# Mutating a nanobody against a Lentzea acyl carrier protein

The target, an acyl carrier protein from Lentzea: MTTVPPPASDTVLAAVSESLLELLGLTELHPETELVDSGVLSSLAMVGLIAKLERRFDIRIGKDDLELTNFRTPLAITRLVSAKTAATSAG

The starting nanobody: QVQLVESGGGLVQAGGSLRLSCAASGFTGNIISSAWYRQAPGKEREWVAAINKSGSSTRYADSVKGRFTISRDNAKNTVYLQMNSLKPEDTAVYYCNVLELTSSGYLRGYWGQGTQVTVSA

This is the structural model for those sequences.
């Protein structure tokens, strides 16, 4: 859980979720939807997602971040992005 | 019926200003975030700015920090983007986006139709 003063997670969750909805052609999703095990998030879609997130948040998602547990659900992706943006903001 | 109505786009000289508006109506769930995105020809839609429901948290893409300000008026259910010191690279279709959390716990994304912003040199 982050300690940033305003709750940045709402805006991050929203951006992550929109990226997923757009990429996957969906109109809705649950924040805990299994993306990887269900086959919904393919390897190619994951590459596209990473590129979107890096641009939208001005962050770097490196090889060490590419564990499937980080991409299992919209919430997991949100936590990864939030951690990356919090580190950037501290600079 | 859910509607997002954007306005305020147009043609402006470099260095000029525009204010975009996005009026939201018809939502039955909780709007957790409102955002502006933009898409230039031949590019992916990029996130520009976002604001949470209370207005206490705002976020900006690095390319617009210091020049653009996102704000909201919850009484009017309207989100604004004040764009100052506009540059030709800000030329794009600007889209309003709202993420709703339904009572069932699902996230739904909604988009406006877009408003064109053109910044001439």
């Amino acid at each position: 859980m982050t300690t940033v003063p305003p709750p940045a997670s709402d805006t991050v969750l929203a951006a992550v979720s929109e990226s997923l909805l757009e990429l996957l052609g969906l109109t809705e999703l649950h924040p805990e939807t299994e993306l990887v095990d269900s086959g919904v998030l393919s390897s190619l879609a994951m590459v596209g997602l990473i590129a979107k997130l890096e641009r939208r948040f001005d962050i770097r998602i490196g090889k060490d971040d590419l564990e499937l547990t980080n991409f299992r659900t919209p919430l997991a992706i949100t936590r990864l992005v939030s951690a990356k943006t919090a580190a950037t903001s501290a600079g | 019926q859910v509607q997002l109505v954007e306005s305020g786009g147009g043609l402006v000289q470099a260095g000029g200003s525009l204010r975009l508006s996005c009026a939201a109506s018809g939502f039955t769930g909780n709007i957790i975030s409102s955002a502006w995105y933009r898409q230039a020809p031949g590019k992916e839609r990029e996130w520009v700015a976002a604001i949470n429901k209370s207005g206490s948290s705002t976020r900006y893409a690095d390319s617009v920090k210091g020049r653009f300000t996102i704000s909201r008026d919850n009484a009017k259910n309207t989100v604004y983007l004040q764009m100052n010191s506009l540059k030709p690279e800000d030329t794009a279709v600007y889209y309003c986006n709202v993420l709703e959390l339904t009572s069932s716990g699902y996230l739904r994304g909604y988009w406006g139709q877009g408003t064109q912003v053109t910044v001439s040199a």

The nanobody sits against a helical face of the target that includes A14, S17 and E18, with its CDR3 along the target's E28–P31 loop. Numbering is sequential along each chain, not by an antibody scheme. Every structure and binding outcome here is computed, and none is measured.

## Design 1: G105F

Problem: Binder G105, in CDR3, grazes target H30 and P31. True or false: G105F lowers predicted binding.

Solution: True, sharply. No reliable pose emerges, and glycine's faint contacts don't explain why.

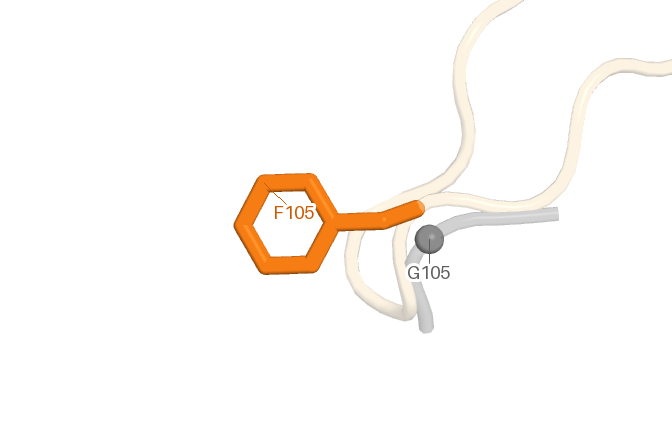
G105F, with no target residue near enough to draw; close-ups show old side chains in gray, new ones in orange and target residues in blue. The close-ups each come from a single predicted structure, whose polar contacts are dashed; the discussion ignores those that don't recur across predictions.

## Design 2: Y106I, L107V

Problem: In CDR3, Y106 lies against target E28, L29 and H30. L107 touches target L13 and P31 and hydrogen-bonds to L29, backbone to backbone. Would Y106I with L107V strengthen predicted binding?

Solution: No, it would weaken greatly, leaving the pose uncertain. These shorter, beta-branched side chains may fit poorly, though either could be responsible.

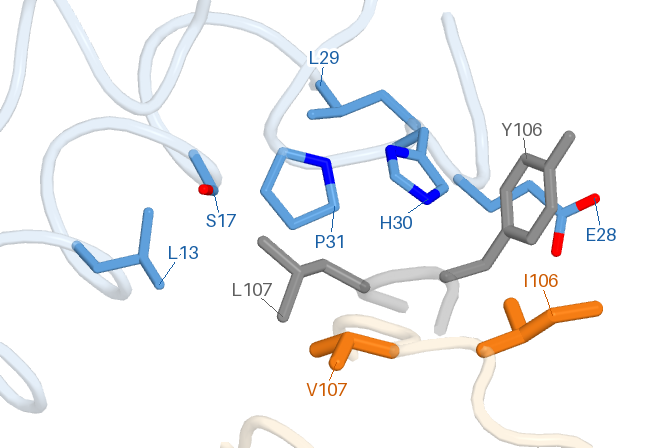
Y106I and L107V beside target L13, S17 and E28–P31.

## Design 3: S57I, L107H

Problem: S57, in CDR2, brushes target A8, while L107 meets target L13 and P31. Do S57I and L107H weaken the modelled interaction?

Solution: Yes, severely, and the model cannot place the binder reliably. Histidine may be too polar for that greasy patch, but its effect isn't isolated.

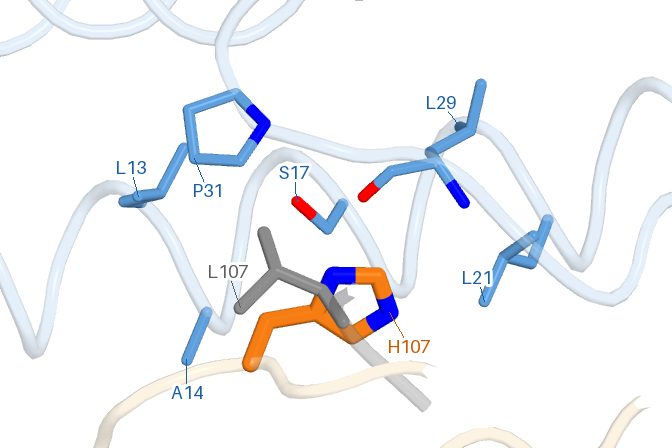
L107H among target L13, S17, L29 and P31.

## Design 4: L107A

Problem: True or false: trimming the same leucine with L107A reduces predicted binding.

Solution: True, by a lot, with no dependable pose. Alanine can still make a backbone hydrogen bond, so the loss probably reflects missing hydrophobic bulk.

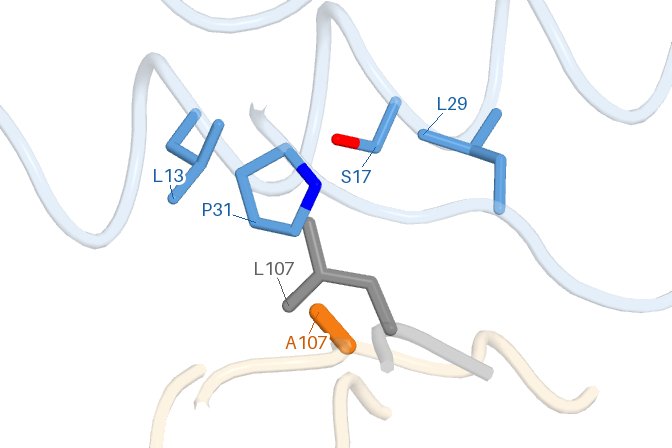
L107A near target L13, S17, L29 and P31.

## Design 5: L99Y

Problem: L99, in CDR3, rests on target A14, S17 and E18. Would L99Y make predicted binding stronger?

Solution: No, much weaker, and the docking becomes uncertain. Tyrosine may be too large for this spot against the helix.

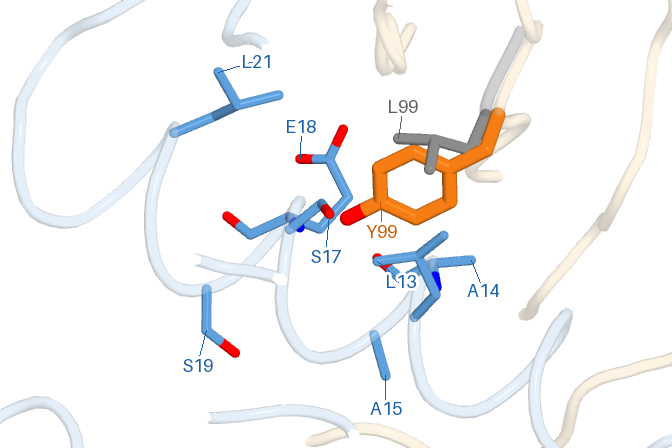
L99Y against target A14, S17 and E18.

## Design 6: L99D

Problem: Does L99D, a smaller, charged residue in the same spot, weaken the modelled interaction?

Solution: Yes, drastically. No trustworthy complex forms, plausibly because aspartate trades greasy packing for a negative charge beside target E18.

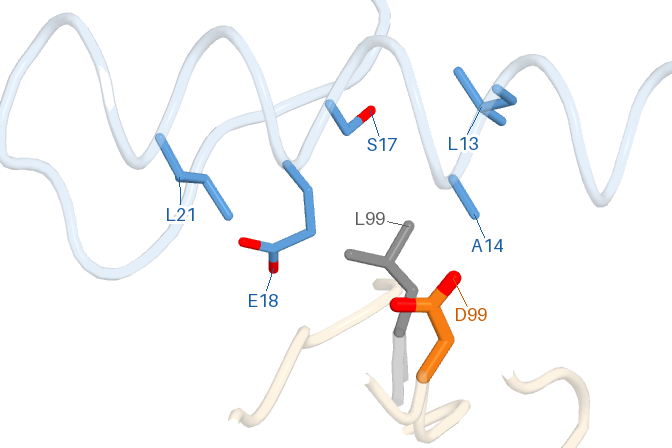
L99D near target A14, S17 and E18.

## Design 7: L99D, Y106R, R108L

Problem: L99 meets the target's helix and Y106 its loop, while CDR3's R108 forms a salt bridge with target E28. True or false: L99D, Y106R and R108L together reduce predicted binding.

Solution: True, heavily, and the pose is unresolved. L99D does this alone, so we learn little about the other two.

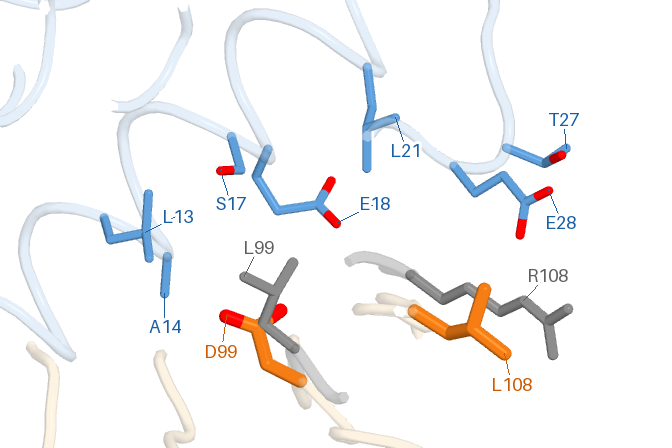
L99D and R108L with target A14, S17, E18 and E28.

## Design 8: S56A, Y106G, R108K

Problem: S56, in CDR2, skims target P6, while Y106 and R108 both contact target E28. Would S56A, Y106G and R108K strengthen predicted binding?

Solution: No, it would fall steeply, with no convincing pose. Lysine keeps the charge, but glycine removes a side chain and may loosen CDR3. No single cause is isolated.

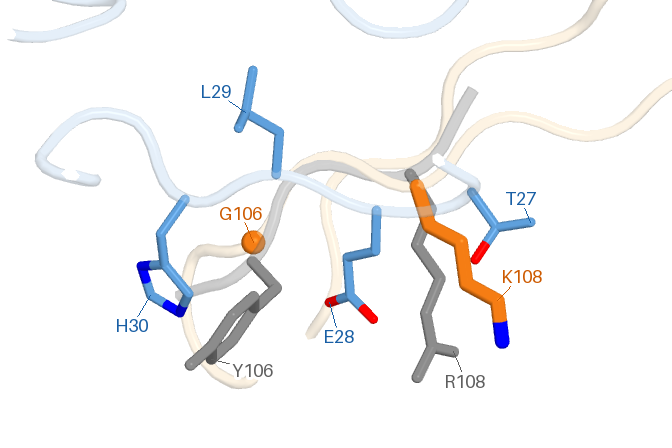
Y106G and R108K beside target T27–H30.

## Design 9: S33P, R108H, Y110W

Problem: S33, in CDR1, lightly touches target D10, T11 and A14. In CDR3, R108 pairs with target E28 and Y110 grazes target E18. Do S33P, R108H and Y110W weaken the modelled interaction?

Solution: Yes, greatly, and the binder's placement is unclear. Proline could distort the backbone, and mostly neutral histidine could forfeit the salt bridge.

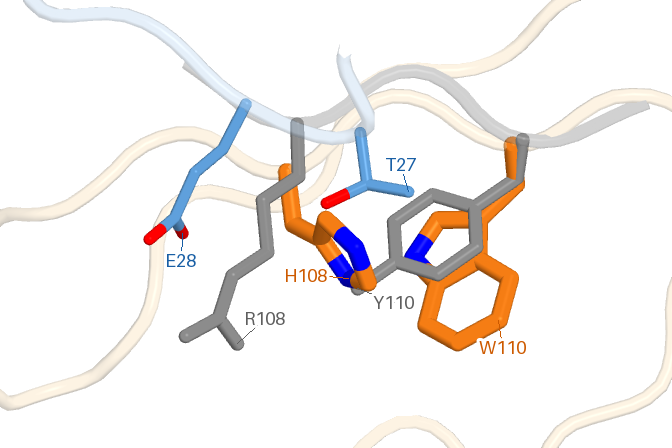
R108H and Y110W, with target T27 and E28.

## Design 10: S33Y, Y106F, L107Y

Problem: S33 hardly reaches the target's helix, Y106 covers its loop, and L107 meets target L13 and P31. True or false: S33Y, Y106F and L107Y together reduce predicted binding.

Solution: False; predicted binding is far stronger, and this replaces the start as the best design so far. Y33 packs against target A14, A15, E18 and R56, hydrogen-bonding to R56. F106 keeps the loop contacts, and Y107 lies on target L13 and S17, retaining the backbone bond.

Framework Y37 gains a hydrogen bond to target E18 as framework W111 loses one. Broader coverage of the helix probably helps, though the mutations can't be credited separately.

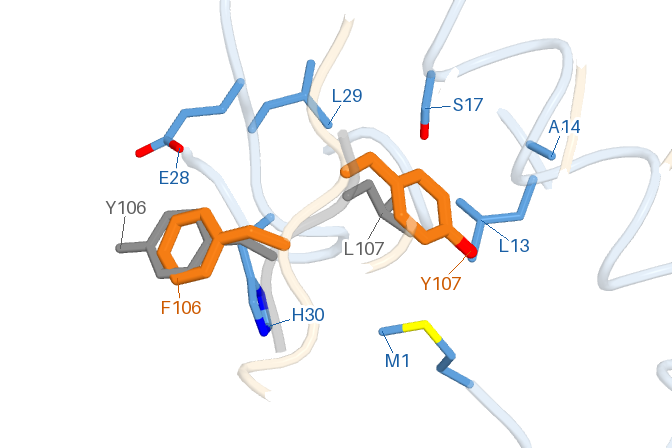
Y106F and L107Y with target L13, S17 and E28–H30.

## Design 11: F106W

Problem: F106 lies across target E28, L29 and H30. Would F106W strengthen predicted binding?

Solution: Yes, it would, making this the best design so far. Tryptophan touches the same residues, so its broader ring probably covers them more fully.

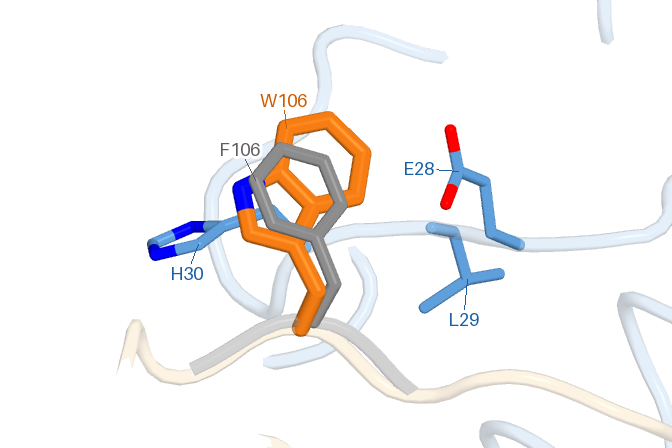
F106W against target E28, L29 and H30.

## Design 12: L99R, W106Y, Y107L

Problem: L99 now contacts target A14 and E18, W106 the loop, and Y107 target L13, A14, S17 and P31. Do L99R, W106Y and Y107L weaken the modelled interaction?

Solution: Yes, substantially, leaving no credible pose. Two mutations restore starting residues, so suspicion falls on arginine, perhaps too long and charged for position 99.

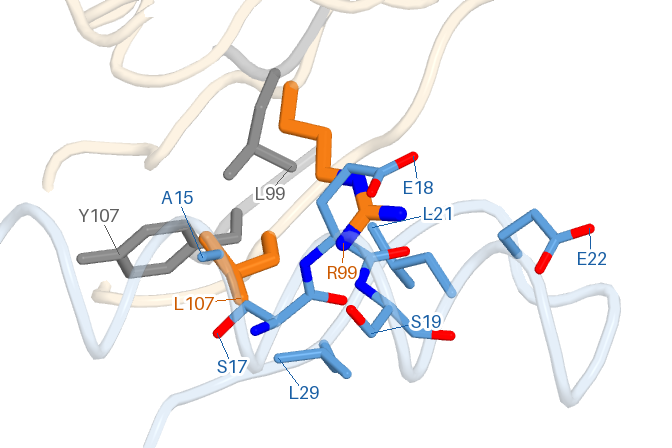
L99R and Y107L near target S17, E18, L21 and L29.

## Design 13: Y107F, G109L

Problem: Y107 sits between the target's helix and loop, and CDR3's G109 makes a backbone hydrogen bond with target T27. True or false: Y107F with G109L lowers predicted binding.

Solution: False; predicted binding improves, giving a new best design so far. F107 packs against target L13, S17 and P31, L109 reaches target L21, and both backbone bonds persist. Binder N97 also regains a hydrogen bond to target E18. Added hydrophobic contact is a likely reason, though neither mutation is tested alone.

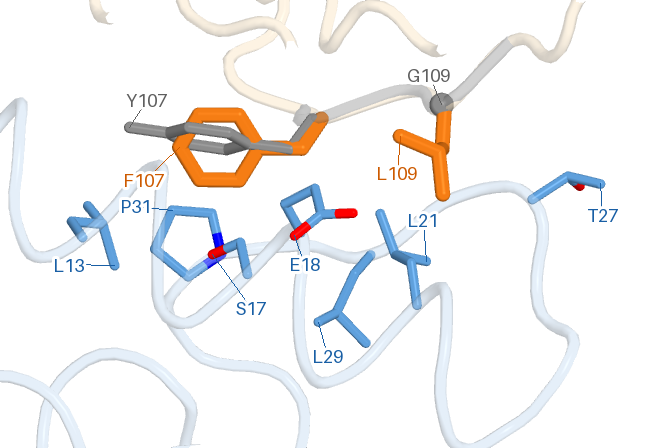
Y107F and G109L with target L13, L21, T27 and L29.

## Design 14: G105Y, W106S, F107Y

Problem: G105 skims the target's loop, W106 covers it, and F107 meets target L13, S17 and P31. Would G105Y, W106S and F107Y strengthen predicted binding?

Solution: No, it would stay about the same, so they aren't kept. Y105 makes only glancing contact. S106 hydrogen-bonds to target E28 and Y107 to the backbone of target A8, perhaps offsetting the lost tryptophan packing. Unlike in design 1, a ring at 105 is tolerated here.

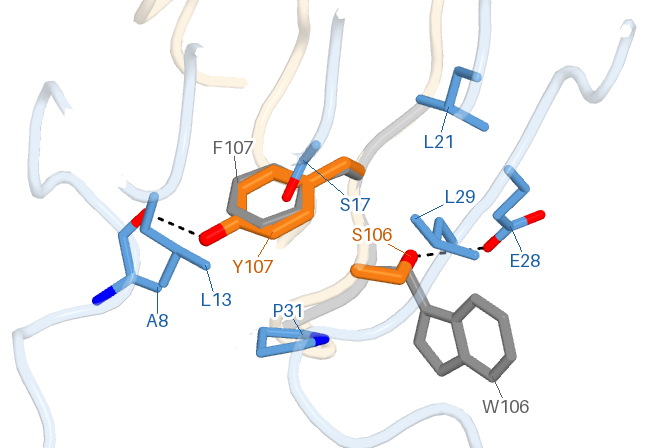
W106S and F107Y near target A8, L13, E28 and P31.

## Design 15: Y33F, R59N, F107Q

Problem: Y33 covers target A14, A15 and E18, CDR2's R59 rests on target F57, and F107 sits by target L13. Do Y33F, R59N and F107Q weaken the modelled interaction?

Solution: Yes, dramatically, and no pose is well supported. Glutamine may be too polar at 107, as suspected for histidine, but the other mutations could contribute.

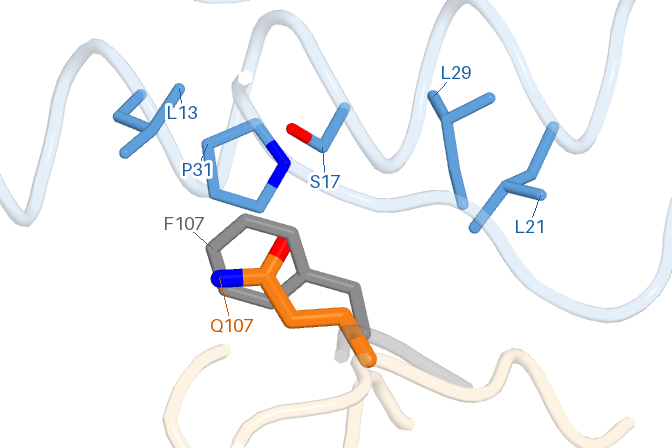
F107Q among target L13, S17, L29 and P31.

## Design 16: Y33A

Problem: True or false: Y33A, which removes the ring lying on target A14, A15 and E18, reduces predicted binding.

Solution: True, though the complex holds together. A33 only grazes target A14, and binder Y37 loses a hydrogen bond to target R56. The ring apparently supplies useful packing.

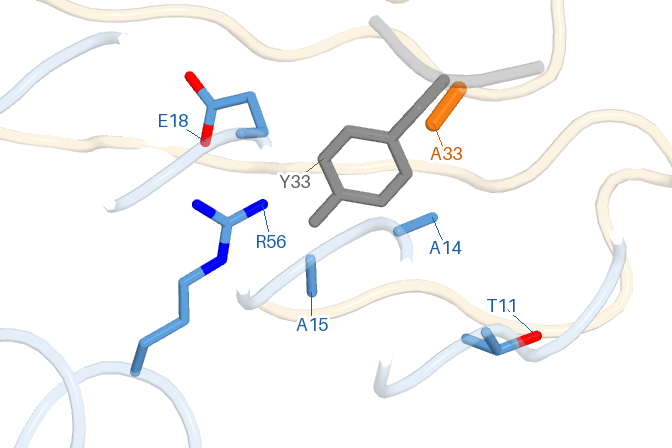
Y33A with target A14, A15, E18 and R56.

## Design 17: S104E, G105L

Problem: In CDR3, S104 brushes target H30, and G105 brushes H30 and P31. Would S104E with G105L strengthen predicted binding?

Solution: No, it would be essentially unchanged, and neither is kept. Both new side chains stay at the fringe, where their chemistry probably matters little.

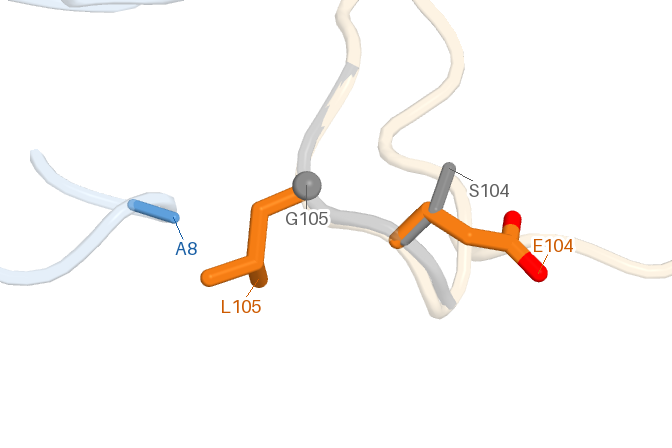
S104E and G105L, with target A8.

## Design 18: L99Y, L109Q

Problem: L99 touches target A14, and L109 touches target L21. Do L99Y and L109Q weaken the modelled interaction?

Solution: Yes, markedly, with the pose left in doubt. L99Y alone caused a similar drop earlier and may suffice, although glutamine is also a less natural partner for leucine.

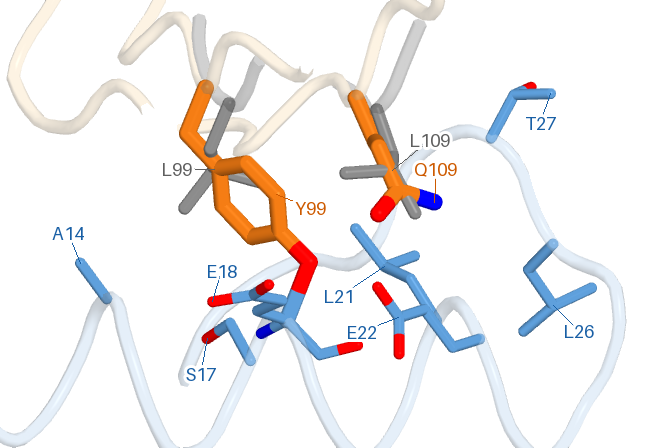
L99Y and L109Q near target A14, E18, L21 and T27.

## The final design

The overall best is design 13: QVQLVESGGGLVQAGGSLRLSCAASGFTGNIIYSAWYRQAPGKEREWVAAINKSGSSTRYADSVKGRFTISRDNAKNTVYLQMNSLKPEDTAVYYCNVLELTSSGWFRLYWGQGTQVTVSA

It carries S33Y, Y106W, L107F and G109L. Its interface is modelled with confidence, and its predicted binding is far stronger than the start's.

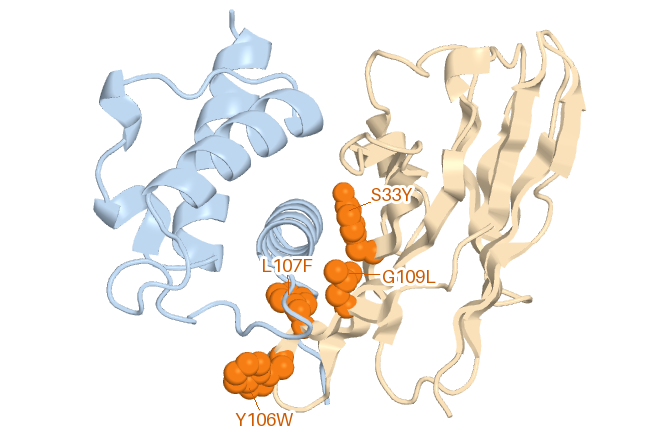
The final complex, with the target pale blue, the binder pale orange and the mutated side chains as orange spheres.

## What this target wants

The predictions favor hydrophobic coverage of the target's helix and neighboring loop. On the binder, that means tyrosine at 33 over target A14, A15 and E18, phenylalanine or tyrosine at 107 by target L13, and leucine at 109 against target L21. Tryptophan beats phenylalanine at 106, although serine is tolerated in one combination.

The favored design also keeps backbone bonds from 107 and 109 to target L29 and T27. Its R45 and R108 form salt bridges with target E22 and E28, while its Y37 and N97 hydrogen-bond to target E18.

The predictions argue against replacing L99, since every design with tyrosine, aspartate or arginine there scores far worse. They also disfavor alanine at 33 or 107 and, less directly, valine, histidine or glutamine at 107. Larger side chains at 104 and 105 bring no predicted gain.